# A nanobody against the Arabidopsis F-box protein At1g48060

The target was the F-box protein At1g48060 of Arabidopsis thaliana: MKPQEEEEKNENMARKRSKSSSSLSIPLDIATDIFLRLPAKSVVRFSCVAKHWSSITTAPYFTNSFETRPNLLFFFKEADRFFVVTVPKPNRRPNESVSHTSSQILDSYQTPYPKHSCFTIKTESVHGLICFQRGTKPIVWNPTMRKFKPLRKPDKSWESLTVFLGYDPLERTHKVVAMPCDKASDECRILTLGSADQESWRTVKTNYKHHPSRGNRKNNYGPCRCINGVLYYLAEIDRHRLIGKFAFLGHSNVKNSLPMWVLEGEKKGEWSTYNFLPLSHYDRRLEFHFKLIGITNDGELIYVPNTVFKTFEVIYIDPIRKTFSLVKYEGVADKGFRQRNGLGEDKPLRGIQYSPNHVETLLSL

The starting binder was a 122-residue nanobody: DVQLVESGGGLVQPGGSLRLSCVASGFTFDSYSMGWVRQAPGKGLEWVSDISYSGDTGYADSVKGRFAISRDNAKNTLYLQMNRLKPEDTAVYYCAAQIEITWDNEYEFDYAGQGTQVTVSS

The two are predicted to dock like this:
């Protein structure tokens, strides 16, 4: 078939449909199905060009049905710009003990960095949103829609707080939870996102007087997870370190183990310890270049580089199957990426923040 | 006990050259990314150059093409060859391991030395 004949057929089809204008409309259910299969960046692009497409992609049915695979999000700042990159998680290969692969990035963009940009702590990505803290003021970010939303302070009298982000699967809403962290309290503040009439902080009692542990500025990962609508976090009571209802990764100076504590059941309050092989077991030279940042939803340990020179590599370890996977992501940190983004060719990328298990969401902030 | 000891600084005329050395002890040198930061009088720290554990190098725009970083893992030594020196290169030069920038733009190091003075004057 000749390209010219194929193009002429398409043009003739368009003209005939134009002539019978009522037949030019794509049925709503077909258009919806088409959009649900597109990448989020394509859906966003279409919603910007036509009012009709925007009405489809912003409807609750569409936003609740739009699903993507979890990926690794990372971001960093340079001058007054905020750079965001998304890379795919590699497919799991249970029969392969060691692998070295290459992959392409999924998306990258840059945006002006929000004013008052000294974020100190961030949450994990929860159903496609991330919450930052600037002191006592929370700021919600949708990386997919490229939007930041500052929130009112949870309480004007609190000198310090910790913010958590959760997702209620029954209401299909995100909740921002704030707790004071300089003294124990049995109260917290909760704000439901996505409702302009109800976007105020309400007071909720907790089971115990406690305060959450502070996050670490250097790593910027929060000691928190939301699982099936239940928020799990680390907390302290009476100088003893108490672990809330979640699994968390420890760092150990013991060369042959990496401990993880897992809550076995909410009713019993019992904890199990699992010991994993440290990164040095697989390659001693990588021990100080890579840092552990979290676990995938599939149970893989994720190690990311501290500083990125010319190549961007991520290590995934399945601690149960004892597999090691190094993935080199093409299109990051190389000359082409640097030129497209106005970055220096010989300046290493630093201060990189990572969010594993990130899904794309079309939620309007 | 970790030590980073810089040497090779001094007074030099513009256009001259110096070679800085940094001898490391007390840690596994060949597993670390190493680099140089400098502090001019009355100013904050400025990143100069890095070399990764695998030999990849990076340079600040102000020194690119004039400075060359290298390492000798057998001698646990980091080097900075500085050519075509300018008066604006005058600073205390620090050897550092694992140069990081926090989200709020502060430098952090796993280890850093006491520094060596470089003075370029006409």
């Amino acid at each position: 078939m000749k390209p010219q004949e194929e193009e002429e057929k398409n043009e003739n089809m368009a003209r005939k449909r134009s002539k019978s204008s009522s037949s030019l409309s794509i049925p709503l259910d077909i258009a919806t199905d088409i959009f649900l299969r597109l990448p989020a960046k394509s859906v966003v692009r279409f919603s910007c060009v036509a009012k009709h497409w925007s009405s489809i992609t912003t409807a609750p049915y569409f936003t609740n049905s739009f699903e993507t695979r979890p990926n690794l999000l990372f971001f960093f700042k340079e001058a007054d710009r905020f750079f965001v990159v998304t890379v795919p998680k590699p497919n799991r290969r249970p029969n392969e003990s060691v692998s070295h692969t290459s992959s392409q990035i999924l998306d990258s963009y840059q945006t002006p960095y929000p004013k008052h940009s000294c974020f100190t702590i961030k949450t994990e990505s929860v159903h496609g949103l991330i919450c930052f803290q600037r002191g006592t003021k929370p700021i919600v970010w949708n990386p997919t829609m490229r939007k930041f939303k500052p929130l009112r302070k949870p309480d004007k009298s609190w000198e310090s707080l910790t913010v958590f982000l959760g997702y209620d699967p029954l209401e299909r809403t995100h909740k921002v939870v704030a707790m004071p962290c300089d003294k124990a309290s049995d109260e917290c503040r909760i704000l439901t996102l996505g409702s302009a009439d109800q976007e105020s902080w309400r007071t909720v009692k907790t089971n115990y007087k406690h305060h959450p542990s502070r996050g670490n500025r250097k790593n910027n990962y929060g000691p928190c997870r939301c699982i099936n609508g239940v928020l799990y976090y680390l907390a302290e009571i009476d100088r003893h370190r108490l672990i809330g209802k979640f699994a968390f990764l420890g760092h150990s100076n013991v060369k042959n183990s990496l401990p993880m504590w897992v809550l076995e059941g909410e009713k019993k309050g019992e904890w199990s310890t699992y010991n994993f092989l440290p990164l040095s077991h697989y390659d001693r030279r990588l021990e100080f270049h890579f840092k552990l940042i979290g676990i995938t939803n599939d149970g893989e340990l994720i190690y990311v580089p501290n500083t990125v020179f010319k190549t961007f590599e991520v290590i995934y370890i399945d601690p149960i199957r004892k597999t090691f996977s190094l993935v080199k992501y093409e299109g990051v940190a190389d000359k082409g990426f640097r030129q497209r983004n106005g970055l220096g060719e010989d300046k290493p990328l630093r201060g990189i923040q990572y969010s594993p298990n990130h899904v794309e969401t079309l939620l309007s902030l | 006990d970790v030590q980073l000891v810089e040497s090779g600084g001094g007074l030099v005329q513009p256009g001259g050259s110096l070679r800085l050395s940094c001898v490391a002890s007390g840690f596994t040198f060949d597993s670390y990314s190493m680099g140089w930061v400098r502090q001019a009088p009355g100013k904050g720290l400025e990143w100069v150059s890095d070399i990764s554990y695998s030999g990849d190098t990076g340079y600040a725009d102000s020194v690119k093409g004039r400075f060359a970083i290298s390492r000798d893992n057998a001698k646990n030594t980091l080097y900075l060859q500085m050519n075509r020196l300018k008066p604006e290169d005058t600073a205390v030069y620090y050897c550092a391991a694992q140069i990081e920038i926090t989200w709020d733009n502060e430098y952090e190091f796993d280890y850093a030395g006491q520094g060596t003075q470089v003075t370029v004057s006409s």

The site combined exposed aromatic residues, notably F288, H289 and F309, with many basic ones, including R217, K218, R284, R285 and R350. From the binder's first recognition loop, CDR1, S31 and Y32 lay against target F288 in a helix. In CDR2, D50, S52 and D56 surrounded target F309, and D50 formed a salt bridge with target R350. From CDR3, W103 reached the target strands bearing F75, F76, K77 and F82. Framework residues W47, Y59 and K64 met the target loop spanning D346 to R350.

Residues are numbered sequentially along each chain, without an antibody numbering scheme. All structures were modeled, so every effect on binding is a prediction rather than a measurement.

## Round 1: S to Y at position 54, N to G at 105, Y to W at 107

In the starting binder, S54 grazed target R285. In CDR3, N105 grazed target K77 and Y107 had no lasting partner. With these three substitutions, the binder was predicted to hold the target more firmly, and it became the incumbent, the design to beat.

W107 now lay against target R350, while Y54 made only glancing contacts and G105 none. A broad indole ring suits an arginine neighbor, but this round alone could not apportion credit.

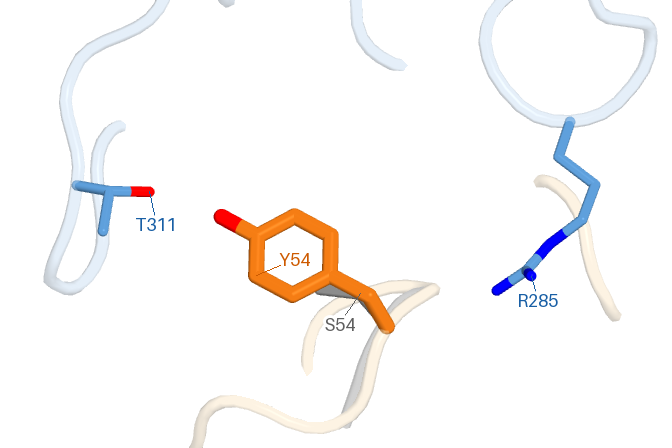
S to Y at position 54 near target R285 and T311, with the old side chain gray, the new one orange and target residues blue. Here and below, any dashes link polar atoms that lie close in one sampled model; a bond that most other predictions lack is treated as absent in the text.

## Round 2: Y to S at position 54, G to N at 105

These reversions removed Y54, which had brushed target R285 and T311, and the unpartnered G105. In the prediction, the mutant looked like a wash, and the incumbent stayed.

S54 found no stable contact, and N105 again grazed target K77. Because this variant differed from the start only by W107, the tryptophan appeared sufficient for the earlier gain.

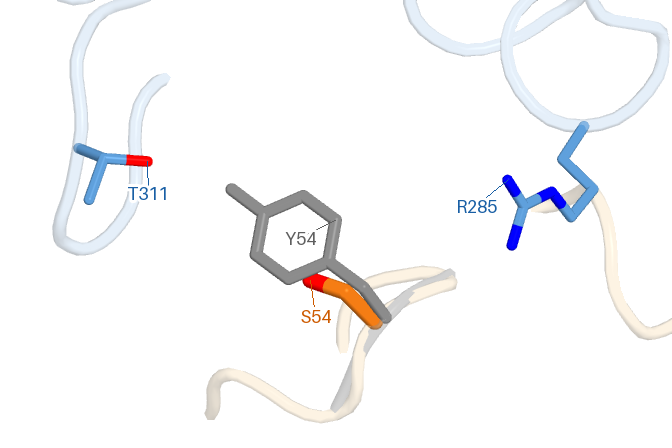
Y to S at position 54, beside target R285 and T311.

## Round 3: E to Y at position 100

In CDR3, E100 had been hydrogen-bonded to T307 in a target loop. Of the incumbent and this variant, the better predicted binder was the incumbent, by far.

The variant could not be placed reliably on the target. A bulky phenol probably could not reproduce the carboxylate's hydrogen bond in the space available.

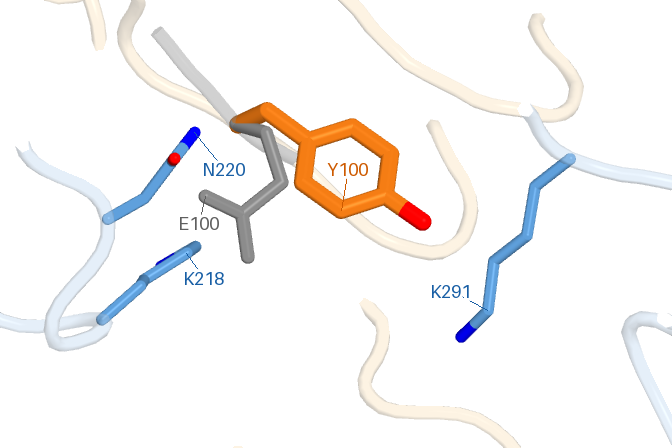
E to Y at position 100, with the earlier binder overlaid on the new pose and target K218, N220 and K291 drawn.

## Round 4: D to E at position 104

D104, also in CDR3, had formed a salt bridge with target R217. The substitution registered as a slight predicted improvement on the incumbent and was carried forward.

E104 only skimmed target T120. The bridge to R217 disappeared, as did one between binder D61 and target K347, so the contacts did not explain the gain.

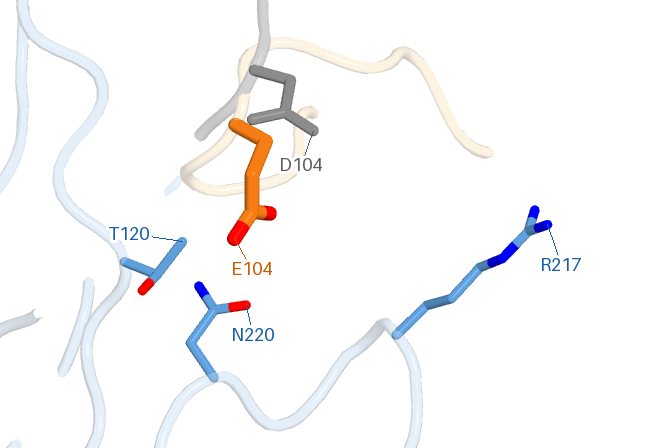
D to E at position 104, with target T120, R217 and N220.

## Round 5: I to W at position 99

I99 of CDR3 had rested against target R350 and made backbone hydrogen bonds to target T307 and R350. The computed verdict was that binding worsened greatly, and the substitution was discarded.

No dependable bound arrangement emerged. The much larger indole plausibly displaced a stretch of backbone that linked two target loops.

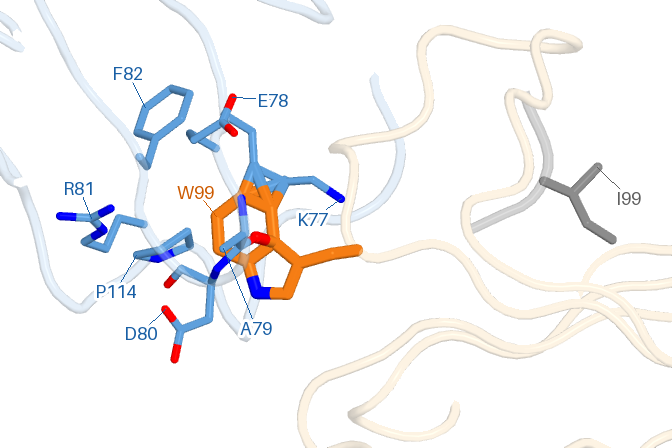
I to W at position 99, with the earlier binder overlaid on the new pose and target K77 through F82 and P114 drawn.

## Round 6: E to Q at position 106

E106 in CDR3 had no persistent contact with the target. With glutamine there, the binder was predicted to hold the target about as firmly, and the incumbent remained.

Q106 was equally unengaged, although binder E104 settled closer to target T120. The charge at position 106 seemed dispensable.

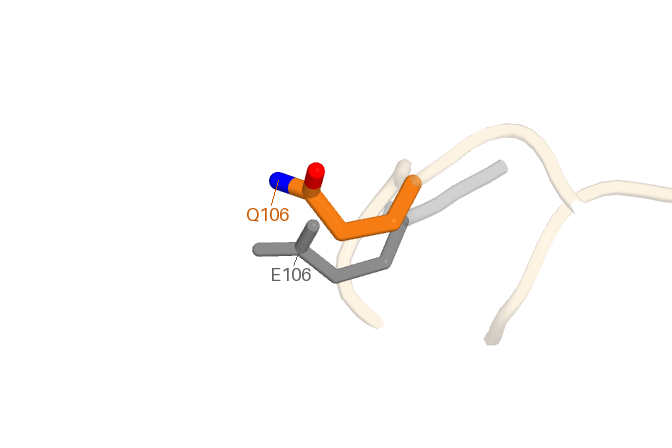
E to Q at position 106, with no target residue near enough to draw.

## Round 7: D to E at position 50, Y to S at 54

Binder D50 had lain against target F309 while pairing with R350, and Y54 had lightly touched target H289 and F309. As modeled, the mutant looked like a small step backward and was set aside.

E50 kept both contacts and S54 grazed target R285, but binder I99 and E100 lost their hydrogen bonds to target T307. Since S54 had been tolerated in round 2, the longer acid was the likelier cause, perhaps by nudging CDR3, although it was not tested alone.

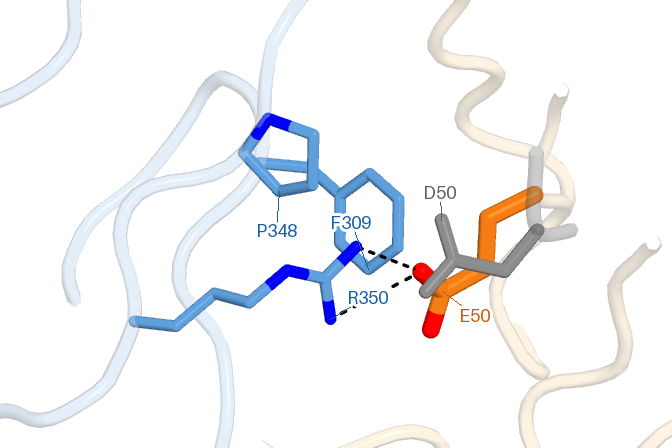
D to E at position 50, with target F309, P348 and R350.

## Round 8: S to T at position 31, E to Q at 108

Binder S31 had sat against target F288, and E108 of CDR3 had skirted target R217 and K218. Between incumbent and variant, neither was the clearly better predicted binder, so the incumbent stood.

T31 loosely contacted target R284, R285 and F288, and Q108 leaned on target R217. Binder E100 traded its hydrogen bonding from target T307 to N306, while binder D61 regained its bridge to target K347. Gains and losses may have canceled.

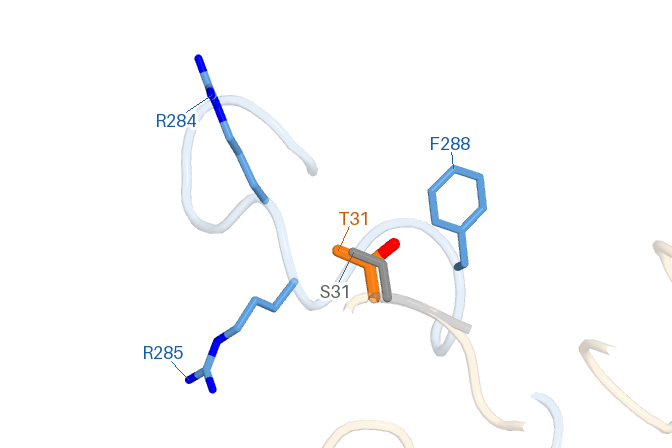
S to T at position 31, with target R284, R285 and F288.

## Round 9: S to V at position 33, Y to R at 54, E to Q at 108

All three binder residues had made marginal contacts: S33 of CDR1 with target F309, Y54 with target H289 and F309, and E108 with target R217 and K218. The prediction showed essentially no change from the incumbent, which was retained.

V33 fitted against target H289 and F309, R54 formed a salt bridge with target E313, and Q108 stayed peripheral. CDR1 gained backbone hydrogen bonds to the target helix, but binder I99 and E100 lost theirs to target T307, possibly offsetting the benefit.

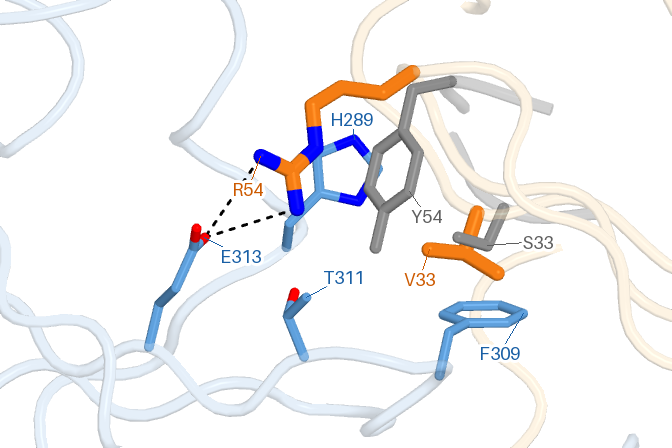
Y to R at position 54 and S to V at 33, with target H289, F309, T311 and E313.

## Round 10: T to I at position 28, Y to R at 54

T28 of CDR1 had just reached target R284, and Y54 had brushed target H289 and F309. The computed verdict was slightly improved binding, and the variant became the incumbent.

I28 lay along target R284. R54 bridged to target E313 and hydrogen-bonded to T311, and binder S31 gained a backbone hydrogen bond to target H289. This time the bonds to target T307 survived, which may have let the new charge pair pay off, although neither substitution was isolated.

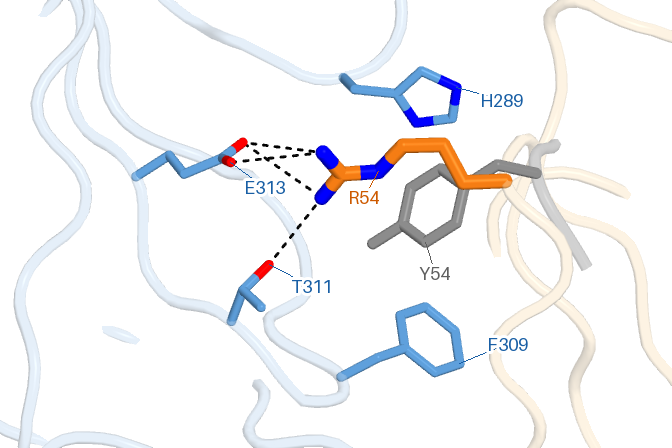
Y to R at position 54, with target H289, F309, T311 and E313.

## Round 11: I to T at position 28, D to S at 30, E to T at 108

Binder I28 and D30 had both engaged target R284, the latter through a salt bridge, while E108 had grazed target K218. With these substitutions, the binder was predicted to hold the target less firmly, and none was kept.

None of the new residues maintained a contact, and binder W103 lost touch with target F119. Releasing R284 was a plausible cause, but the three effects could not be separated here.

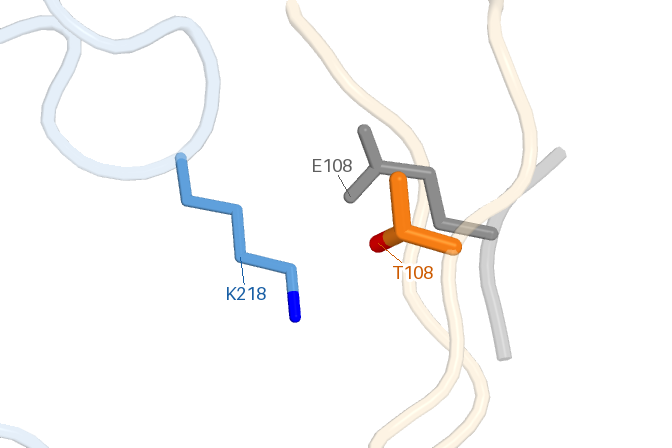
E to T at position 108, with target K218.

## Round 12: I to T at position 28, Q to H at 98, E to Q at 108

Q98, at the base of CDR3, had hydrogen-bonded to the backbone of target F288. Binder I28 had rested on target R284, and E108 had skimmed target K218. The modeled mutant looked about even with the incumbent, which stayed.

H98 instead contacted and hydrogen-bonded to target N306, so one polar interaction may have replaced another. T28 kept a faint contact with target R284, and Q108 had no partner.

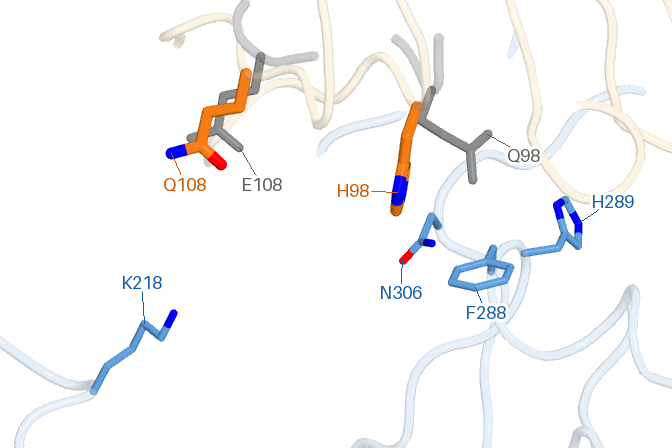
Q to H at position 98 and E to Q at 108, with target K218, F288, H289 and N306.

## Round 13: I to T at position 28, E to Q at 106, E to T at 108

Binder I28 had adjoined target R284, E106 had been free, and E108 had hovered by target K218. Of incumbent and variant, neither emerged as the better predicted binder, and the substitutions were dropped.

T28 grazed target R284, Q106 and T108 were unengaged, and binder S33 gained a hydrogen bond to target H289. Acids lacking a firm partner apparently contributed little, even at this basic site.

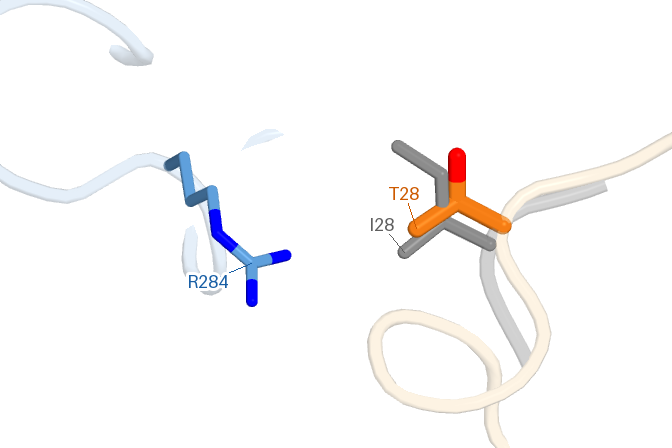
I to T at position 28, with target R284.

## Round 14: I to T at position 28, E to T at 108

These substitutions again replaced the isoleucine lying on target R284 and the glutamate near target K218. The predicted result was no appreciable change from the incumbent, which was kept.

T28 lightly touched target R284, T108 had no partner, and binder W103 again lost target F119. The round 11 variant differed from this one only by D to S at position 30, which implicated the lost salt bridge to R284 in that decline.

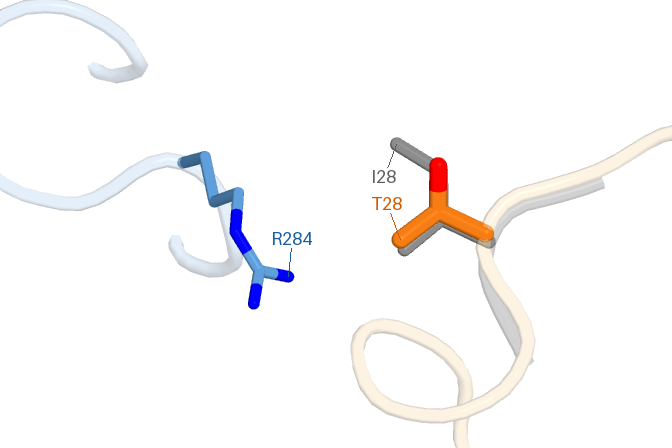
I to T at position 28, beside target R284.

## The resulting design

The best design overall was that of round 10: DVQLVESGGGLVQPGGSLRLSCVASGFIFDSYSMGWVRQAPGKGLEWVSDISYRGDTGYADSVKGRFAISRDNAKNTLYLQMNRLKPEDTAVYYCAAQIEITWEGEWEFDYAGQGTQVTVSS

It differed from the start by I28, R54, E104, G105 and W107. Its predicted binding was far better than the starting binder's, although the modeled interface carried only moderate confidence.

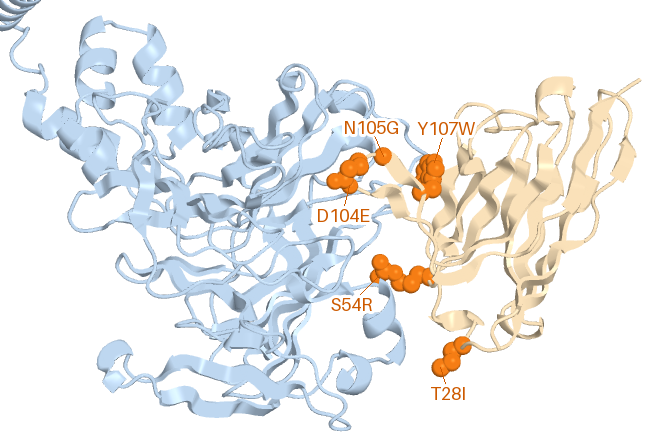
The final complex, with the target pale blue, the binder pale orange and side chains that differ from the start shown as orange spheres.

## What this target wants

The predictions favored a binder that surrounded target R350 with a short acid at position 50, isoleucines at 99 and 101, and tryptophans at 47 and 107. They also favored well-placed polar partners: D30 for target R284, E100 for target T307 and, less certainly, R54 for target E313. Binder Y32 on target F288, K64 on target D346 and W103 on the aromatic strands persisted from the start but were never varied.

Binder positions 28, 105, 106 and 108 tolerated the alternatives tried, and position 98 accepted histidine. The predictions argued against removing the acid at 30, more tentatively against lengthening the one at 50, and most strongly against large aromatic side chains at 99 or 100, where CDR3 held the target loops bearing T307 and R350.